User: The target is a J domain-containing protein from Paraglaciecola: MQHLHLEKYLVDILSEHPQGLSEYQLIGILQQPPYEVFDKTALSETLTLFQCHFVLFHSLYQLRAQGLRAKQYDLQIFATNIKFLPYVSEGVGLAAVDKLQNYYLDWQNFAVTTEQDVETLLSQFWYAMTGGKKNLSIDDAVLSKITEAYKAFELPMDSKMSVVKSTYLHLQHRHHPDKGGDKKRSQQLEAQFQLIKDYLRQ
The starting nanobody is: EVQLVESGGGLVQTGGSLRLSCTASGSISSLNAMGWYRQVPGTQYELVAGITSSGLKSYEDSVKGRFTISRDNAKNTLYLQMNSLKPEDTGMYYCAGGDLGQFPSSWGQGTQVTVSS
Where does it sit?

Model: Structures and binding outcomes here are all predicted, not measured. Numbering runs sequentially along each chain. The nanobody's CDR2 pairs backbone to backbone with target Ser137 and Asp139 and reaches the helix bearing Asp198. Its framework meets target Trp126, and CDR3 covers target Leu122 and Phe125.

User: Is binding diminished in the Leu56Met/Tyr59Trp/Ser106Leu mutant?

Model: Yes, predicted binding is greatly diminished. Binder Leu56 originally rests against target Val142, Asp198 and Tyr199, while binder Tyr59 pairs with target Ser137. The mutant has no reliable placement, so no single swap can be blamed.

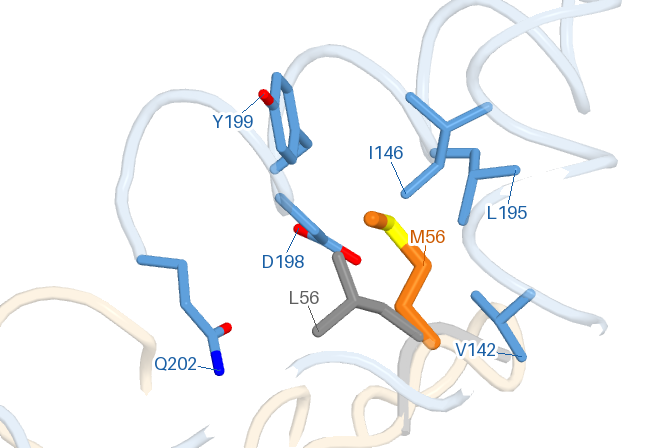
Leu56Met near target Val142, Asp198 and Tyr199, with the old side chain gray, the new orange and target residues blue. Throughout, dashed lines are the polar contacts of just the one model drawn; a bond that most other predictions lack is treated as absent in the text.

User: Does Asp99Gly/Leu100Pro/Gly101Phe make the association less stable?

Model: No, the modelled association becomes more stable, and these swaps carry forward. The binder shifts, with position 100 leaving target Asp198 and Arg201 for Leu122. Position 101 exchanges a backbone hydrogen bond to target Ser123 for contact with Leu49, Phe50 and His53. Covering that largely nonpolar patch may help, though no swap is tested alone.

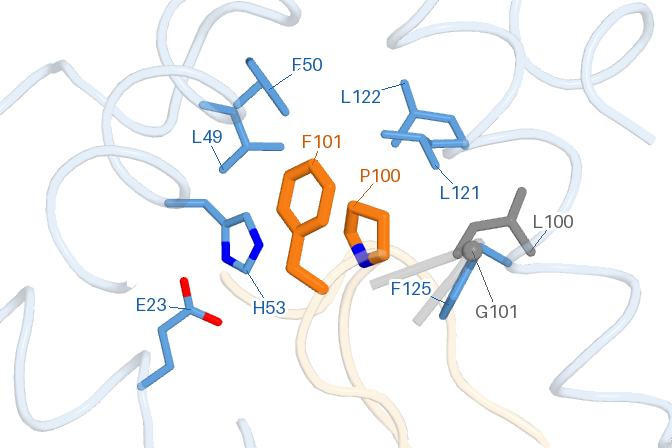
Gly101Phe and Leu100Pro near target Leu49, Phe50, His53 and Leu122.

User: Say whether Ile51Leu/Tyr59Arg/Phe103Gly raises binding.

Model: It doesn't; it sharply lowers predicted binding, leaving no dependable pose. Glycine removes the binder ring lying against target Phe125 and Met129, a plausible cost, though the other swaps may contribute.

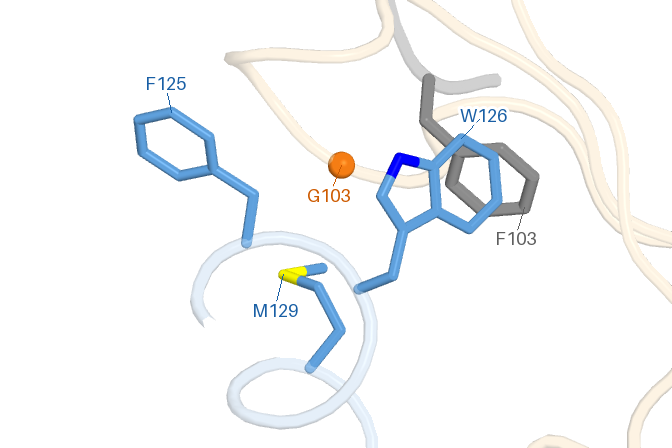
Phe103Gly beside target Phe125, Trp126 and Met129.

User: Is binding diminished in the Ser30Phe/Lys57Tyr/Phe101Asn mutant?

Model: Yes, severely in the prediction, and its placement is uncertain. Beforehand, binder Ser30 touches target Tyr24, and binder Lys57 lies along target Asp139 and Val142. Polar asparagine may also be a poor substitute for the ring against target Leu49 and Phe50.

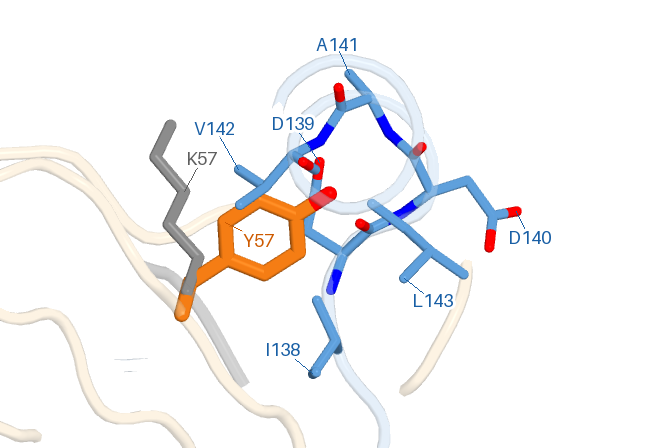
Lys57Tyr near target Asp139, Asp140 and Val142.

User: Does Leu56Ile/Tyr59Lys/Phe101Thr make the association less stable?

Model: Yes, it is predicted to be far less stable, with no convincing pose. The swaps alter residues facing target Leu195, Asp139 and Phe50, respectively, so separate parts of the interface may suffer together.

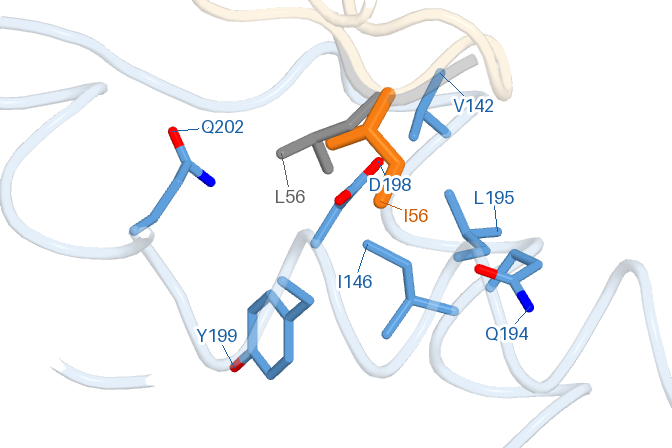
Leu56Ile near target Leu195, Asp198 and Tyr199.

User: Say whether Leu56Ala/Lys57Asn raises binding.

Model: It doesn't; computed binding falls steeply, and no clear pose emerges. The shorter side chains probably cannot match leucine's reach to target Leu195 and Tyr199, or lysine's to target Val142.

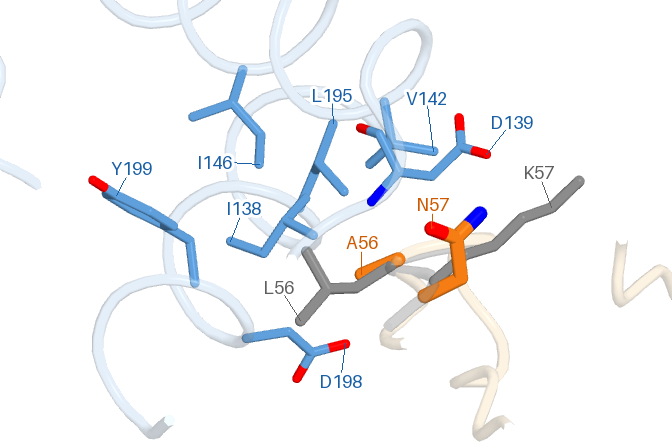
Leu56Ala and Lys57Asn near target Asp139, Val142 and Tyr199.

User: Is binding diminished in the Ala33Gly/Lys57His/Ser58Gln mutant?

Model: Yes, predicted binding is much weaker. Glycine removes a methyl group beside target Phe125 and Met129, while the other swaps alter the stretch along target Leu136 and Asp139. Without a trustworthy pose, the cause stays open.

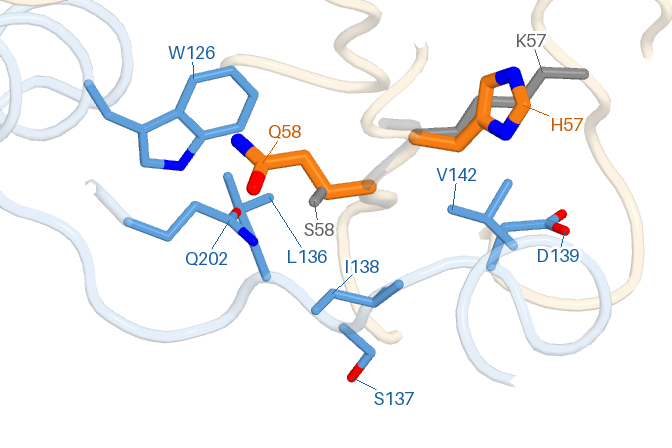
Ser58Gln and Lys57His near target Leu136, Asp139 and Gln202.

User: Does Gly50Ala/Gly55Ala make the association less stable?

Model: Yes, the modelled association becomes less stable. Binder Ala50 gains contact with target Trp126, but binder Phe103 loses target Phe125. The added methyl groups may disturb the fit or CDR2's shape.

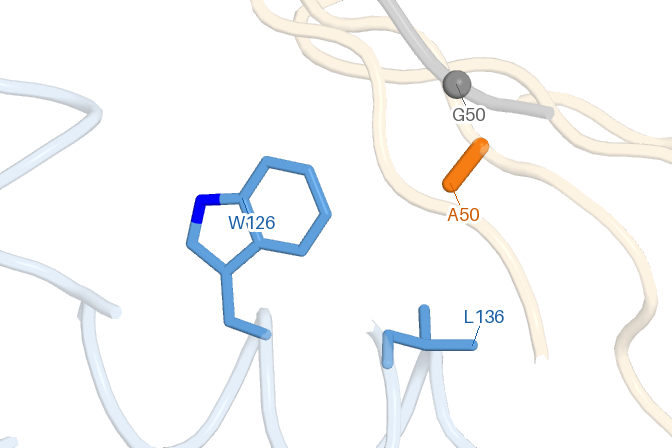
Gly50Ala beside target Trp126 and Leu136.

User: Say whether Ser58Ile raises binding.

Model: It does in the prediction, and it joins the best design so far. Serine touches target Leu136 and hydrogen-bonds to Gln202; isoleucine instead nestles against target Trp126, Ser137 and Ile138. Nonpolar packing seems worth more here than that hydrogen bond. Binder Glu60 also gains contact with target Lys133.

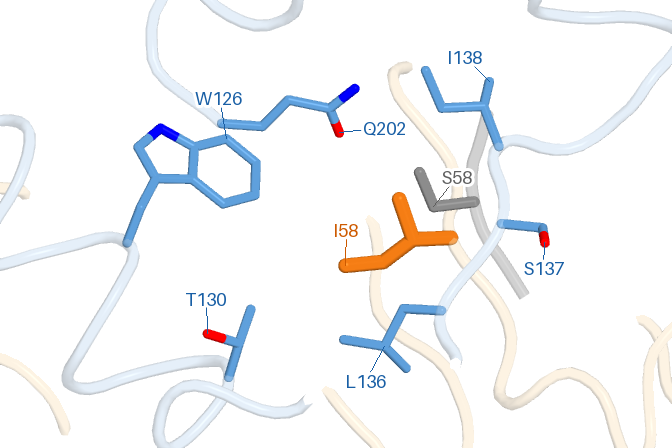
Ser58Ile among target Trp126, Ser137 and Ile138.

User: Is binding diminished in the Met34Tyr mutant?

Model: No, predicted binding is about the same, and the swap is not kept. Either side chain only grazes target Met129. Binder Val2 and Leu31 reach target Thr80, perhaps offsetting lost packing between binder Thr52 and target Asp198.

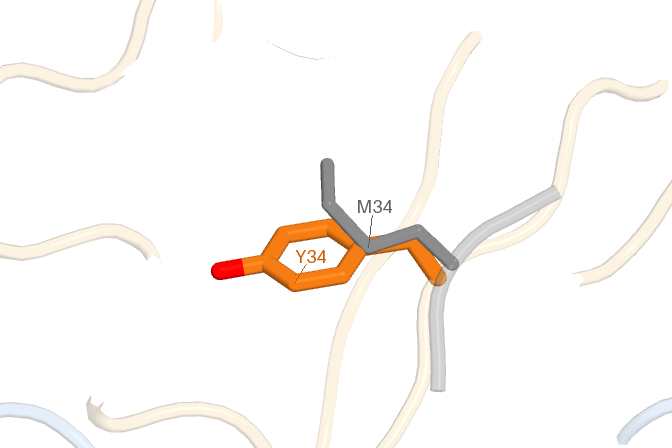
Met34Tyr, with no target residue close enough to draw.

User: Does Gly55Leu/Leu56Ile make the association less stable?

Model: Yes, computed stability drops greatly. Binder Leu55 hardly engages the target. Position 56 gains target Val142, Ile146 and Tyr199 but loses Trp126, while binder Thr52 and Ser54 lose packing against target Asp198 and Leu195. Both mutants containing Ile56 fare badly, so branching near the backbone may fit poorly, though neither isolates it.

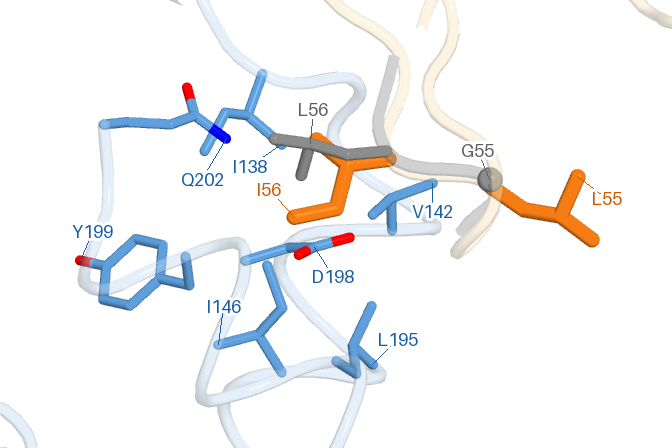
Leu56Ile and Gly55Leu near target Val142, Leu195 and Asp198.

User: Say whether Leu31Lys raises binding.

Model: It doesn't; it lowers predicted binding. Neither residue holds a lasting target contact, so the effect looks indirect. The pose moves, separating binder Ala33 from target Phe125 and breaking binder Tyr37's hydrogen bond to target Met129 and binder Glu46's salt bridge to target Lys133.

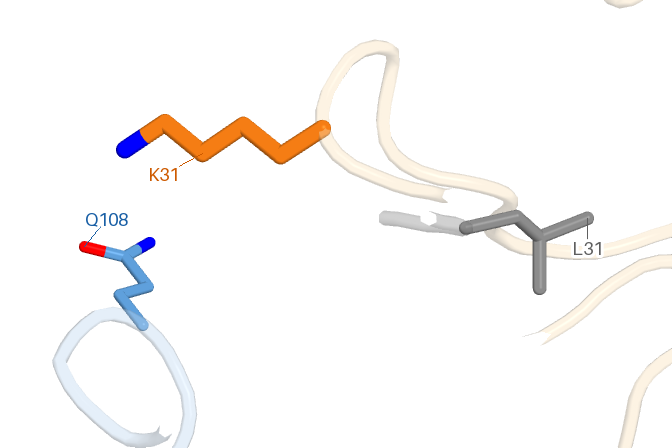
Leu31Lys with target Gln108.

User: Is binding diminished in the Phe101Trp mutant?

Model: No, modelled binding is essentially unchanged, and phenylalanine stays. Tryptophan retains target Leu49 and His53, adds Phe50 and hydrogen-bonds to His53. Either aromatic ring appears sufficient.

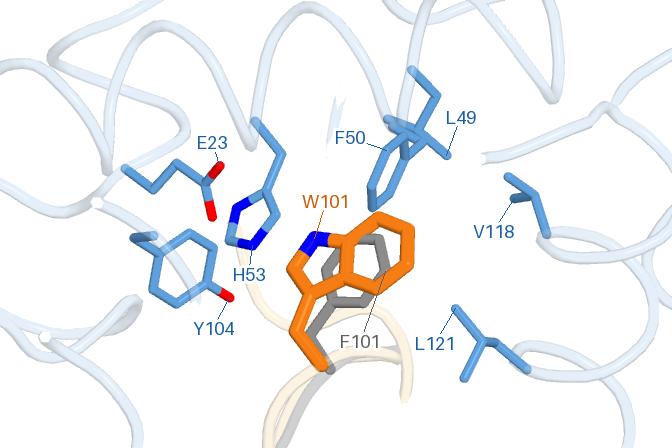
Phe101Trp near target Leu49, Phe50 and His53.

User: Does Thr52Asn/Tyr59His/Pro100Tyr make the association less stable?

Model: Yes, it is predicted to be much less stable. Binder His59 preserves the backbone pairing. Binder Asn52 still hydrogen-bonds to target Asp198 but loses threonine's packing there and on target Trp126. Position 100 trades target Leu122 for Leu49, and binder Lys64 loses its hydrogen bond to target Ile138. Any of these losses could matter.

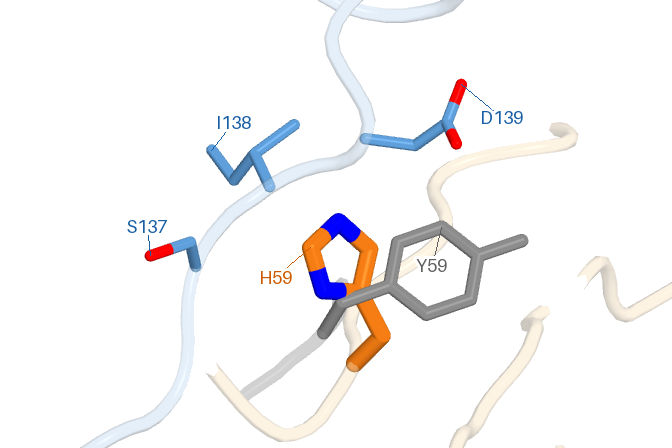
Tyr59His beside target Ser137, Ile138 and Asp139.

User: Say whether Gly99Met raises binding.

Model: It doesn't; predicted binding is flat, so glycine stays. Glycine only brushes target Phe125, and methionine finds no consistent partner.

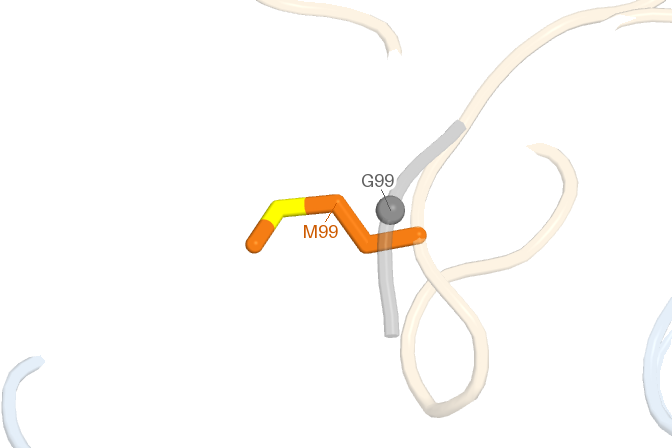
Gly99Met, with no target residue near enough to show.

User: Is binding diminished in the Gly99Ile/Phe101Pro/Phe103Asn mutant?

Model: Yes, computed binding is diminished. The binder moves, position 101 loses target Leu49 and His53, and position 103 loses target Phe125 and Met129. Removing the aromatic rings probably leaves these surfaces poorly covered, and binder Ile99 merely skims target Tyr104.

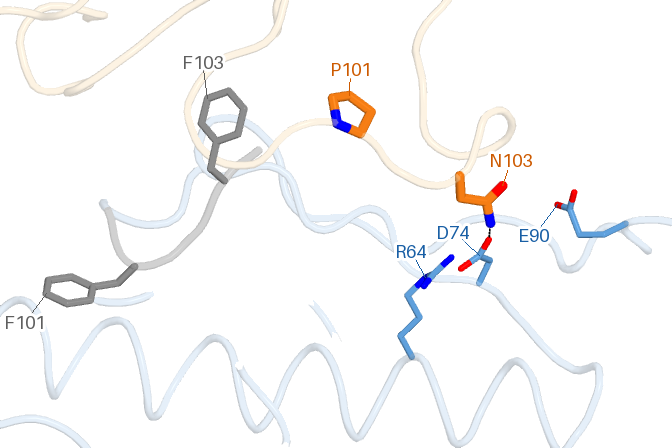
Phe101Pro and Phe103Asn with target Arg64, Asp74 and Glu90.

User: Does Asn32Tyr/Gly55Glu make the association less stable?

Model: No, the predicted association becomes more stable, and both swaps are kept. Binder Asn32 has no regular partner, whereas tyrosine lies against target Phe125 and Asp198 and hydrogen-bonds to the latter. Binder Glu55 remains peripheral, so tyrosine is the likelier contributor, though it is not tested alone.

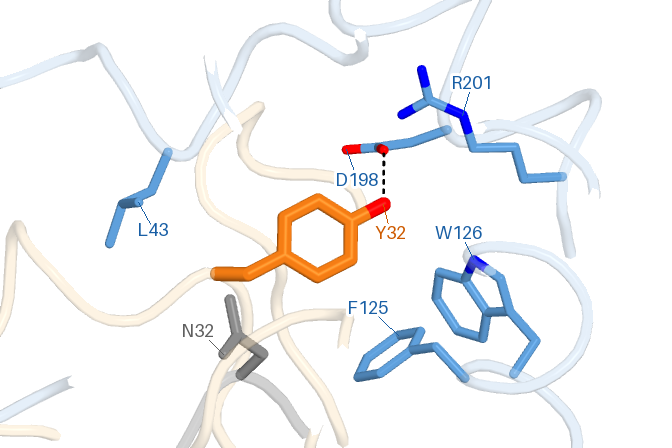
Asn32Tyr near target Phe125, Trp126 and Asp198.

User: Say whether Tyr32Ile/Gln102Thr/Ser105Trp raises binding.

Model: It doesn't; it lowers modelled binding. Isoleucine keeps target Phe125 but lacks a hydroxyl for Asp198. Binder Trp105 reaches target Phe125 and Met129, possibly competing with binder Phe103, which loses the methionine contact. Binder Phe101 also loses target Val118.

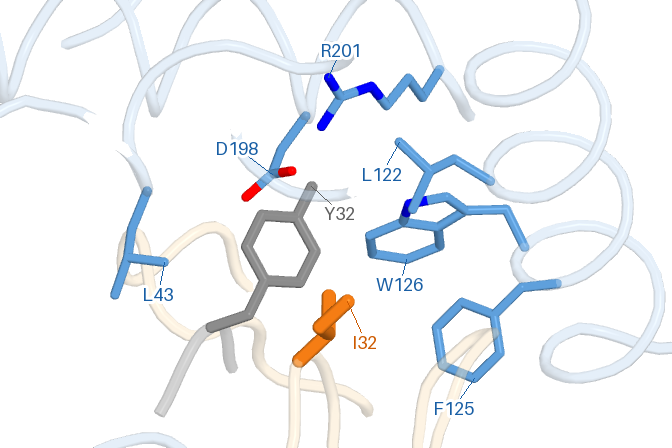
Tyr32Ile near target Phe125 and Asp198.

User: Which design is best overall?

Model: The one carrying Asn32Tyr/Gly55Glu/Ser58Ile/Asp99Gly/Leu100Pro/Gly101Phe, predicted to bind far better than the start: EVQLVESGGGLVQTGGSLRLSCTASGSISSLYAMGWYRQVPGTQYELVAGITSSELKIYEDSVKGRFTISRDNAKNTLYLQMNSLKPEDTGMYYCAGGGPFQFPSSWGQGTQVTVSS

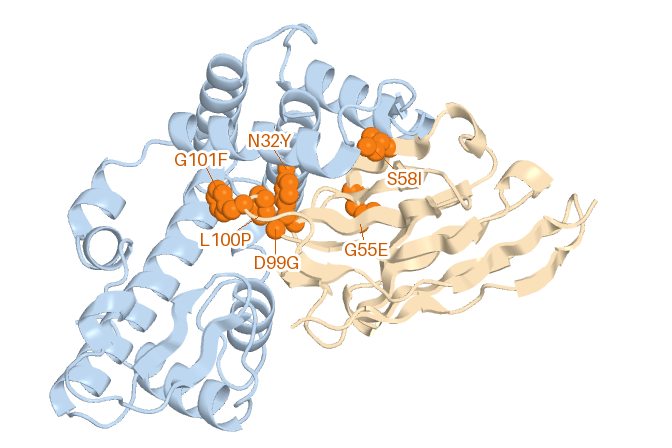
The final complex, with the target pale blue, the binder pale orange and side chains that differ from the start as orange spheres.

User: What does this target want from a binder?

Model: The predictions favor nonpolar cover for its helices: an aromatic ring at binder position 101 near target Phe50, proline at 100 against target Leu122, and phenylalanine at 103 over target Phe125 and Met129. They favor aliphatic residues in CDR2, with leucine at 56 between target Trp126 and Leu195 and isoleucine at 58 against target Ile138.

Around these, the hydroxyl-bearing binder residues Tyr32, Thr52 and Ser54 hydrogen-bond to target Asp198. Binder Lys57 and Tyr59 pair with the target backbone, while salt bridges join binder Glu46 and Glu60 to target Lys133, and binder Lys64 to target Asp140.

The predictions disfavor lysine at binder position 31, stripping CDR3's aromatic rings, and replacing binder Thr52, Leu56, Lys57 or Tyr59, although only the first of these rests on a swap made alone.